The starting design was a 68-residue helical minibinder, modelled against the strands and adjoining loops of single-stranded DNA-binding protein.

Target sequence: MNKVILVGRLAQDPEVRYTQTGKAVASFNLAVNRYVSQGQQQTDFIPIVAWERLAETCGNNLTKGQRILVEGRLQIRSYETADGQKRRVAEVVALSIEFLERKQTAAAGGGSGSSFDVSSIGSDVFPPEEEIPF

Starting binder sequence: DEEDADDDIALFLAATAAMVDAVQQGDEAAIEEIVEQFPEEKREEFRKWLKKWYKDMKEFKAEEEEEQ

Predicted starting complex, target first:
């Protein structure tokens, strides 16, 4: 199994290119913050790649700073530089992307997560479902 | 589809990942090493793109970390 799930913000607008066969590919870095000691936080940039229809969706709908959830797989890819060095890079190949902005939720009109509620998200509903507090 | 990258796309994707290190270390000069790997006729386009990305990522990183 190879599954990666990330929540973060785009560090820049996606760049979209097309292969020789016309297949779309989009790439951008997802900025994921993690807190370190003393209240500081660090930003990790994680390369995200999307293909074909998802790539075009990224290019048409995402901009720097938007917060998204990415579900995908980790891929290690190799390439050779012009001087013959072999390099390896790690990236996340996105399988789905969910927009997490609040206005996106309103714009979706479809009720973003109002889907239910599960108790409204991190609410105080201890016994949300059946009264089990733990 | 992930393995359908021709050489140009592979370099494009690798540049995206290499920018992470360049930005984290503040090494804008590393952009030129990345650009030199592209075909000569595409180098100006990619140089402009990568310099814009470097600037965007550096600003983003500063904004996120400056909140403290």
């Amino acid at each position: 199994m190879n599954k990666v799930i990330l929540v973060g913000r785009l560090a820049q607008d996606p760049e979209v290119r097309y292969t020789q066969t016309g297949k779309a590919v989009a790439s951008f870095n997802l900025a994921v913050n993690r807190y370190v000691s003393q209240g500081q936080q660090q930003t990790d940039f994680i390369p995200i790649v999307a293909w074909e229809r998802l790539a075009e969706t990224c290019g048409n709908n995402l901009t720097k700073g938007q917060r998204i959830l990415v579900e995908g797989r980790l891929q290690i890819r190799s390439y050779e530089t012009a001087d013959g060095q072999k390099r390896r890079v790690a990236e996340v190949v996105a399988l789905s992307i969910e927009f997490l902005e609040r206005k996106q939720t309103a714009a979706a009109g479809g009720g973003s997560g109002s889907s239910f509620d599960v108790s409204s998200i991190g609410s105080d509903v201890f016994p949300p479902e059946e009264e089990i507090p733990f | 589809d992930e393995e359908d990258a021709d050489d140009d796309i592979a370099l494009f994707l690798a540049a995206t990942a290499a920018m992470v290190d360049a930005v984290q270390q503040g090494d804008e000069a590393a952009i030129e090493e990345i650009v030199e790997q592209f075909p000569e006729e595409k180098r100006e386009e990619f140089r402009k793109w990568l310099k814009k990305w470097y600037k965007d990522m550096k600003e983003f990183k500063a904004e996120e970390e400056e909140e403290q």

The binder's first helix lay across the target's strands, with Phe12, Leu13, Thr16 and Val20 facing a surface that included target Ser27, Phe45, Pro47 and Val49. Its third helix set Trp49, Trp53 and Phe60 against a neighbouring patch around target Ala11, Gln12 and Glu15, and formed salt bridges to target Arg17 and Lys64. Every structure and binding effect described here was inferred by computation, and none was measured. Each step edited the best design so far, called the incumbent, and was compared with it.

## Step 1: Gln24Glu/Gln37Lys

Gln24Glu/Gln37Lys left predicted binding about the same and was not kept. In the first helix, Gln24 had hydrogen-bonded to the backbone of target Thr43, whereas glutamate only grazed target Phe45. In the second helix, Lys37 replaced faint contacts with a hydrogen bond to the backbone of target Glu80. The two changes may have offset each other.

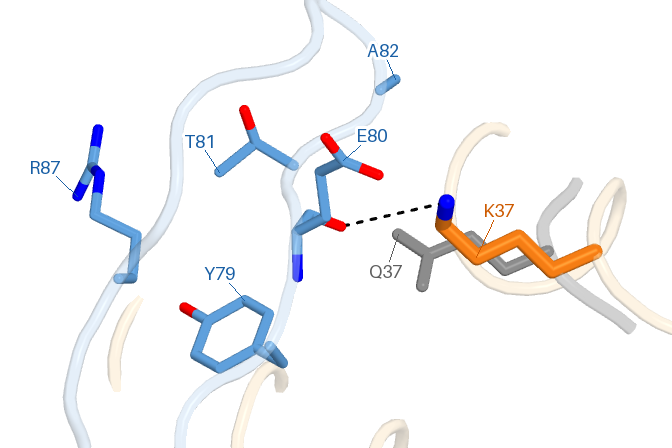
Gln37Lys near target Tyr79, Glu80 and Thr81, with the old side chain in gray, the new one in orange and target residues in blue. In every panel, a dashed line is a polar contact in that particular model; the discussion ignores those that don't recur across predictions.

## Step 2: Leu13Phe/Glu65His

With Leu13Phe/Glu65His, the design was predicted to bind worse, and the incumbent stayed. Binder Leu13 had rested against target Val49 and Arg77, and phenylalanine also reached Val25 and Trp51. In the third helix, His65 lost the glutamate's hydrogen bond to the backbone of target Thr43. Either edit could have been responsible, but touching more of the target did not ensure a better design.

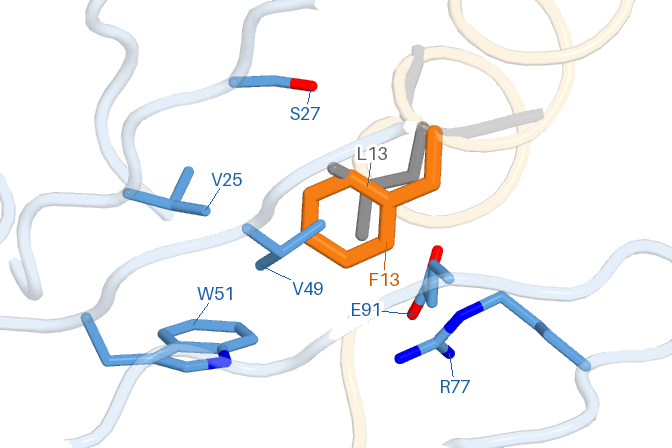
Leu13Phe among target Val25, Val49, Trp51 and Arg77.

## Step 3: Ala14Leu/Glu45Met

Ala14Leu/Glu45Met was predicted to be harmless but offered no advance, so it was dropped. Leucine in the first helix settled against target Tyr79, which alanine had hardly reached. Methionine in the third helix gave up the salt bridge to target Arg17. Added hydrophobic contact may have balanced the lost charge pair, although contacts also shifted elsewhere.

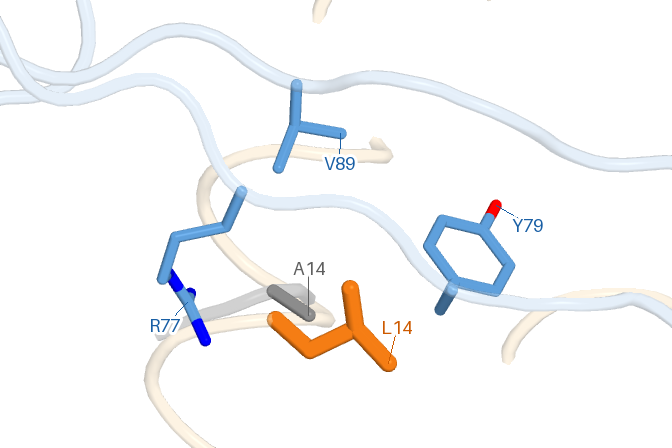
Ala14Leu beside target Arg77, Tyr79 and Val89.

## Step 4: Leu13Gln/Val23Pro

Leu13Gln/Val23Pro brought a large predicted loss and was discarded. The binder could no longer be placed reliably on the target, so there were no new contacts to interpret. Glutamine put a polar amide where leucine had met target Val49. Val23 had only brushed target Phe45, but proline lacks a backbone amide hydrogen and may have disrupted the first helix.

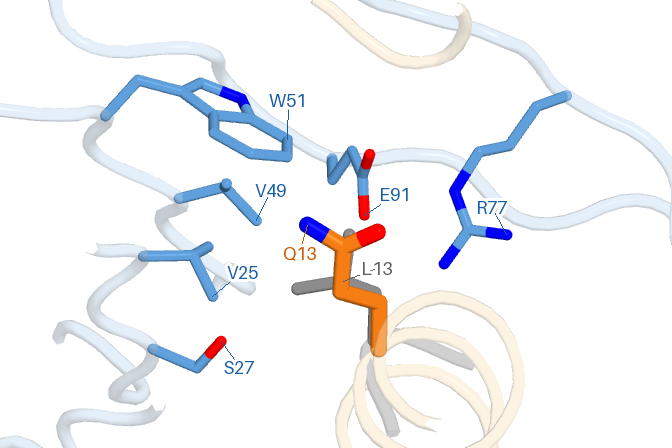
Leu13Gln with target Val25, Val49, Trp51 and Arg77.

## Step 5: Asp1Tyr/Asp56Thr

Asp1Tyr/Asp56Thr made no appreciable difference to predicted binding, and the incumbent stood. The binder's first residue went from marginal contacts to no lasting ones. In the third helix, Thr56 touched target Gln12 and Lys64 but could not keep the aspartate's salt bridge to Lys64. Binder Glu59 lost its bridge to that lysine too, suggesting that these charge pairs were dispensable.

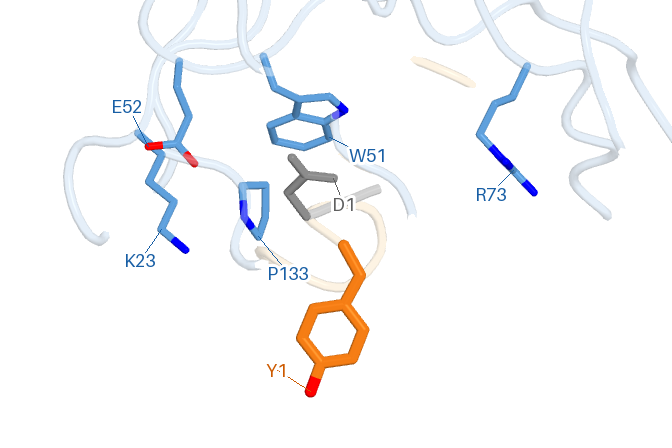
Asp1Tyr near target Trp51, Glu52 and Arg73.

## Step 6: Leu13Trp/Trp49Asn

Leu13Trp/Trp49Asn was expected to hurt binding and was rejected. Trp13 kept the leucine's partners and spread onto target Val25, Ser27 and Trp51. Meanwhile, the small, polar Asn49 scarcely reached target Glu15, against which the original tryptophan had rested. Crowding at binder position 13 and lost packing at position 49 were both plausible causes.

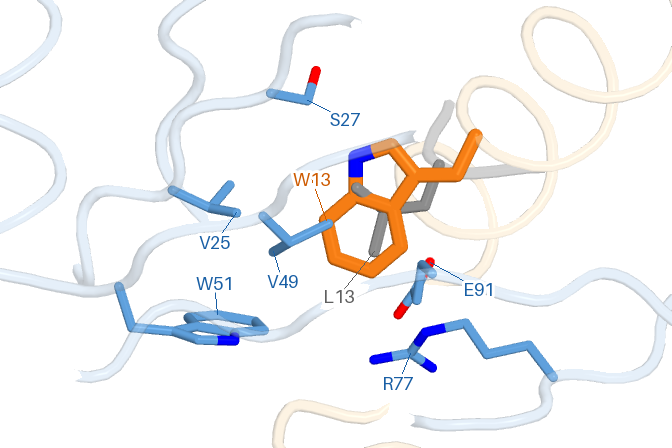
Leu13Trp among target Val25, Ser27, Val49, Trp51 and Arg77.

## Step 7: Glu3Tyr

Glu3Tyr was predicted to be neutral and was not adopted. In the binder's opening loop, glutamate had only skimmed target Gln75, and tyrosine found no consistent partner. An aromatic ring probably had little to offer without a surface to lie against.

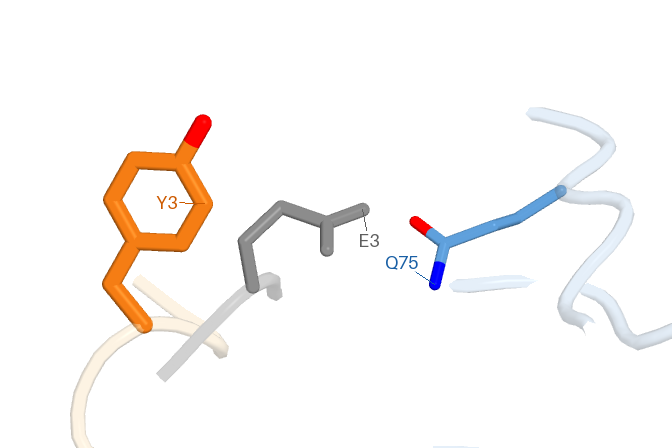
Glu3Tyr near target Gln75.

## Step 8: Ala10Lys/Asp56Gln

Ala10Lys/Asp56Gln gave a predicted gain and became the incumbent. Lys10 in the first helix, like alanine before it, made only glancing contact with target Arg77. Gln56 surrendered the salt bridge to target Lys64 but still touched that residue, reached Gln12, and hydrogen-bonded to both the backbone and side chain of Asp13. Binder Trp53 also gained a hydrogen bond to that backbone.

Glutamine is longer than aspartate and can donate hydrogen bonds, which suits a loop presenting carbonyl and carboxylate oxygens. That made it the likelier contributor, though neither edit was tested alone.

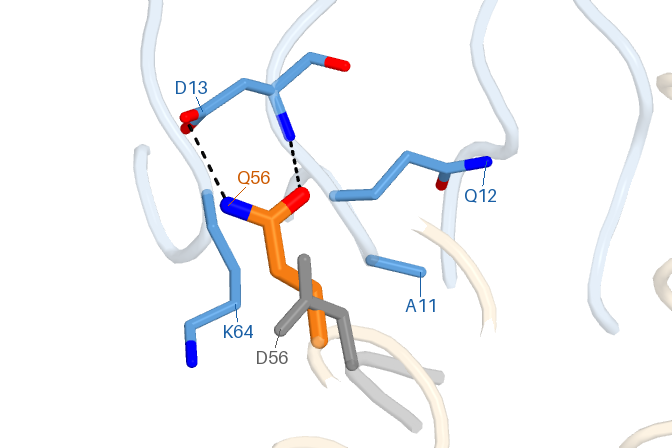
Asp56Gln beside target Gln12, Asp13 and Lys64.

## Step 9: Glu45Asp

After Glu45Asp, predicted binding was essentially unchanged, so glutamate stayed. The shorter acid still formed the salt bridge to target Arg17, whose long, flexible side chain could probably accommodate either partner.

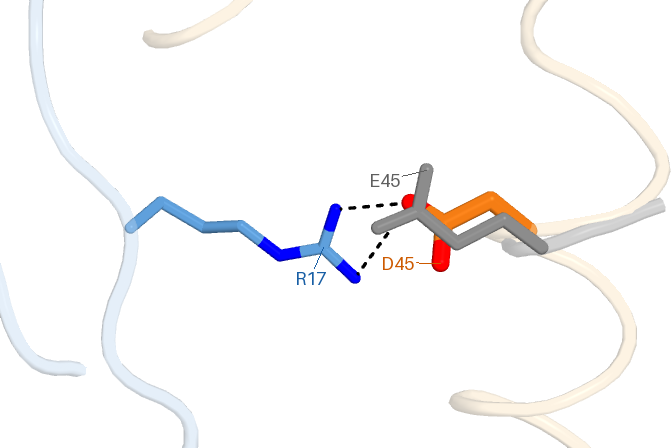
Glu45Asp opposite target Arg17.

## Step 10: Trp49Met

The Trp49Met design was predicted to bind better and took over as incumbent. Methionine lay against target Glu15, as tryptophan had. Elsewhere, binder Glu45 packed closer to target Arg17, and binder Gln37 gained a hydrogen bond to the backbone of target Ala82. A slimmer, flexible hydrophobic side chain may have let the helices settle, but the local contact alone did not explain the gain.

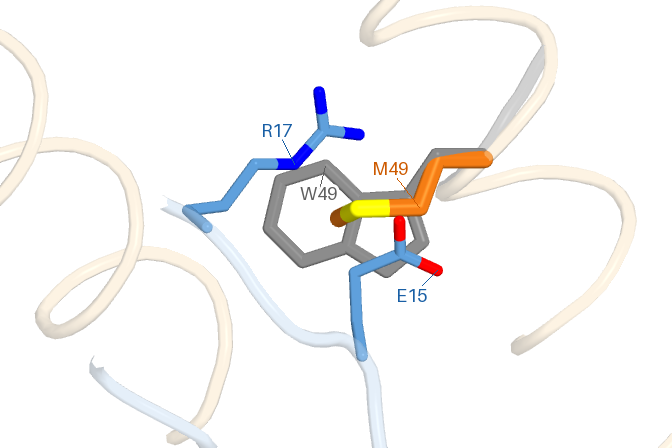
Trp49Met beside target Glu15 and Arg17.

## Step 11: Leu13Ile/Gln56Glu

Leu13Ile/Gln56Glu was predicted to be very harmful and was not carried forward. Isoleucine kept contact with target Val49 and added Val25 and Trp51. Glu56 retained only target Lys64, losing Gln12 and the hydrogen bonds to Asp13. Charged glutamate cannot donate those bonds and would tend to repel an aspartate. Isoleucine, which branches near the backbone and favors helices less than leucine does, may have added to the cost.

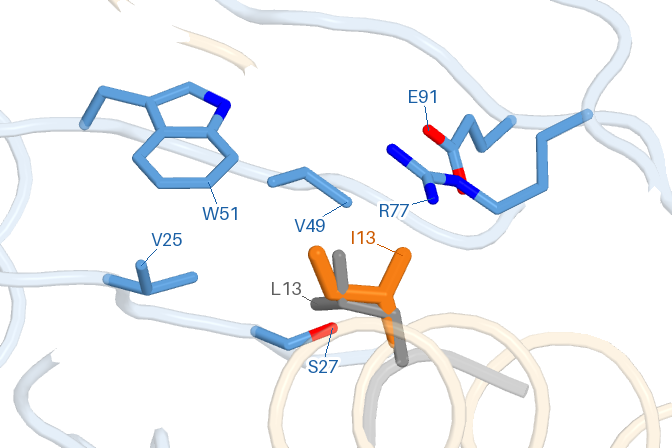
Leu13Ile among target Val25, Val49 and Trp51.

## Step 12: Lys61Arg

Lys61Arg was expected neither to help nor to hurt, and lysine remained. Late in the third helix, arginine leaned on target Phe45, while the incumbent's lysine had no persistent contact. The swap preserved the charge, and the extra contact apparently added little.

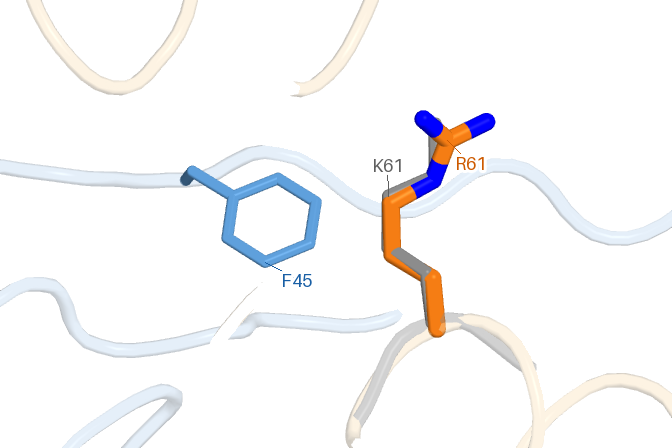
Lys61Arg next to target Phe45.

## Step 13: Ala5Ser/Glu64Met

Ala5Ser/Glu64Met was predicted to be helpful, and both edits entered the incumbent. Near the end of the third helix, Met64 nestled against target Thr43, which glutamate had only grazed. Ser5 lost the alanine's contact with target Trp51 and sat loosely near Gln20.

The binder's opening loop also rearranged. Its Asp6 released target Gln20, while its Asp4 gained a salt bridge to target Arg17 and backbone-to-backbone hydrogen bonds with Tyr18 and Gln20. The benefit could have come from this anchoring, from methionine's nonpolar contact, or from both.

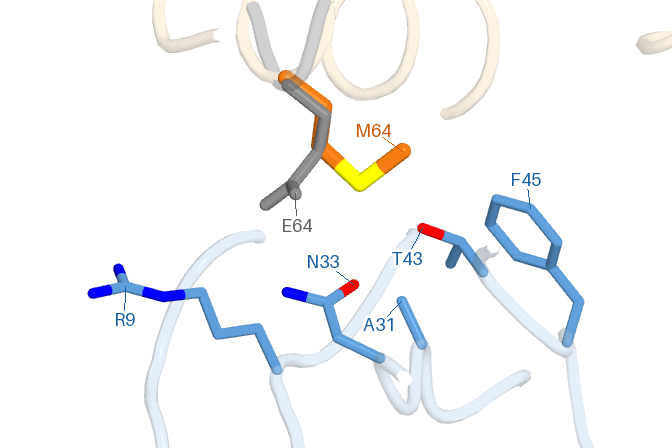
Glu64Met near target Arg9, Asn33 and Thr43.

## Step 14: Ala14Leu/Met49Asn

Ala14Leu/Met49Asn was predicted to bind much worse, leaving the incumbent in place. Leucine touched target Tyr79, as alanine by now did, while Asn49 lost hold of target Glu15. Leu14 had been tolerated in step 3, whereas Asn49 had also featured in the predicted loss of step 6. Suspicion therefore fell on asparagine, perhaps too short and polar to cover the carbon chain of target Glu15.

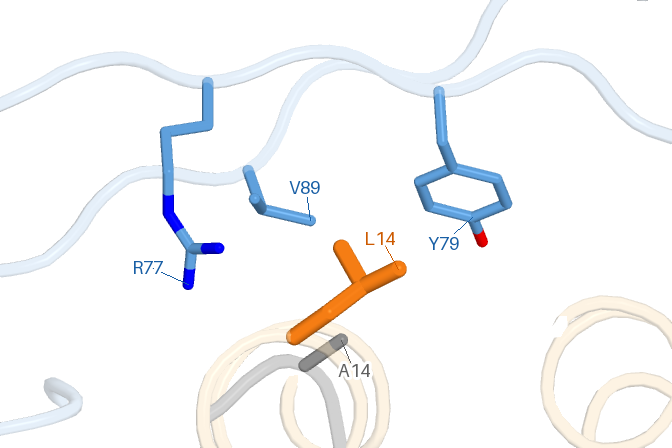
Ala14Leu with target Arg77, Tyr79 and Val89.

## Step 15: Ile9Met

Ile9Met produced a predicted loss and was set aside. In the first helix, methionine kept the isoleucine's contacts with target Arg17 and Val25 but exchanged Phe134 for Thr19. Binder Asp4 lost the salt bridge and backbone hydrogen bonds acquired in step 13. Isoleucine's compact, branched shape may have supported that loop arrangement in a way methionine could not.

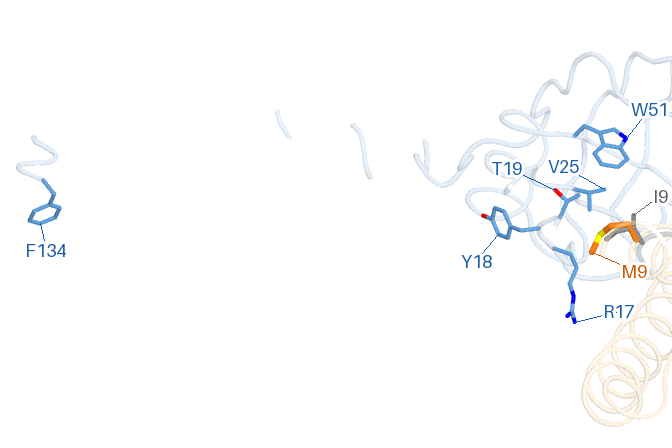
Ile9Met among target Arg17, Thr19, Val25 and Phe134.

## Step 16: Lys52Tyr/Gln56Glu

Lys52Tyr/Gln56Glu was expected to hurt binding severely, and neither edit was kept. In the third helix, Tyr52 lost the lysine's faint contact with target Asp13. Glu56 formed a salt bridge to target Lys64 but again let go of Gln12 and Asp13, and binder Thr16 lost contacts along target Ser27 to Asn29. Both designs carrying Glu56 thus fared badly, suggesting that a charge pair could not replace the amide's hydrogen bonds.

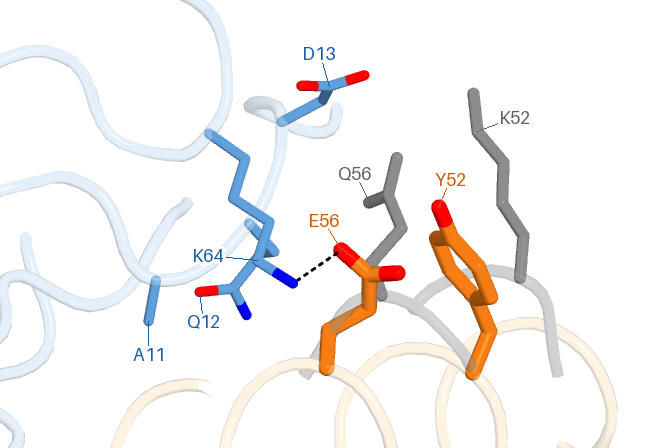
Lys52Tyr/Gln56Glu beside target Gln12, Asp13 and Lys64.

## Step 17: Glu45Asp

Glu45Asp, tried on the newer incumbent, again had no clear predicted effect and was not retained. The salt bridge to target Arg17 survived the shortening. Binder Lys42 no longer sat close to that like-charged arginine, but this brought no evident benefit.

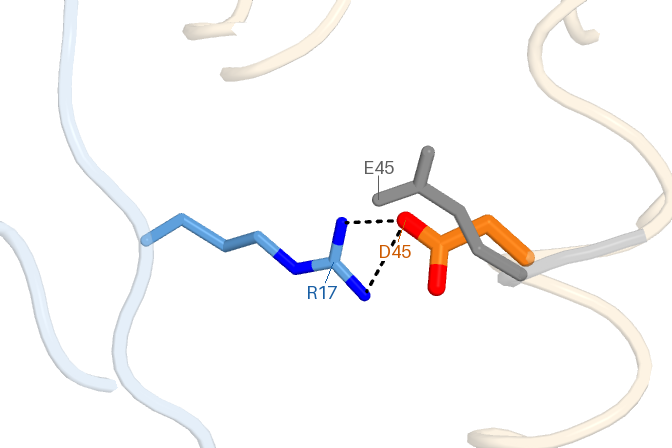
Glu45Asp beside target Arg17.

## The resulting design

The best design was the incumbent from step 13, carrying Ala5Ser/Ala10Lys/Trp49Met/Asp56Gln/Glu64Met. It was predicted to bind far better than the starting design, and its interface was modelled with confidence.

Final binder sequence: DEEDSDDDIKLFLAATAAMVDAVQQGDEAAIEEIVEQFPEEKREEFRKMLKKWYKQMKEFKAEMEEEQ

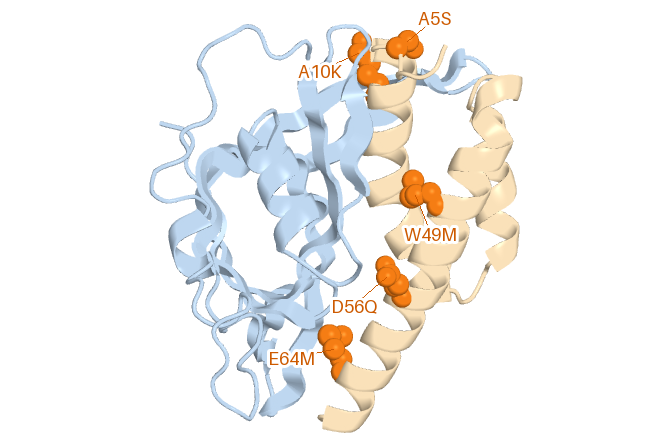
The whole final complex, with the target in pale blue, the binder in pale orange and side chains that differ from the start as orange spheres.

## What this target wants from a binder

The predictions favored a first helix presenting mostly hydrophobic side chains to the target's strands. Binder Ile9 met target Val25, Leu13 met Val49, and Val20 met Phe45, while binder Phe12 and the hydrogen-bonding Thr16 covered target Ser27. Isoleucine was preferred to methionine at position 9. Leucine was the safest choice at position 13, since every design replacing it fared worse, although each carried a second edit.

In the third helix, the predictions favored a neutral hydrogen-bond donor, glutamine, at position 56 facing target Asp13, and methionine at position 49 against target Glu15. The latter was the only improvement isolated by a single edit. Binder Trp53 and Phe60 supplied broad aromatic contact but, like Phe12, Thr16 and Val20, were never varied. Ser5 and Met64 were favored as a pair, with the opening loop held by Asp4, and either acid served at position 45 opposite target Arg17.

The predictions argued against glutamate at binder position 56, asparagine at position 49 and, less certainly, proline within the first helix. Extra bulk or an added salt bridge was no guarantee of a predicted gain. The favored designs kept their hydrophobic fit on the strands while offering well-matched hydrogen bonds around target Asp13 and Tyr18 to Gln20.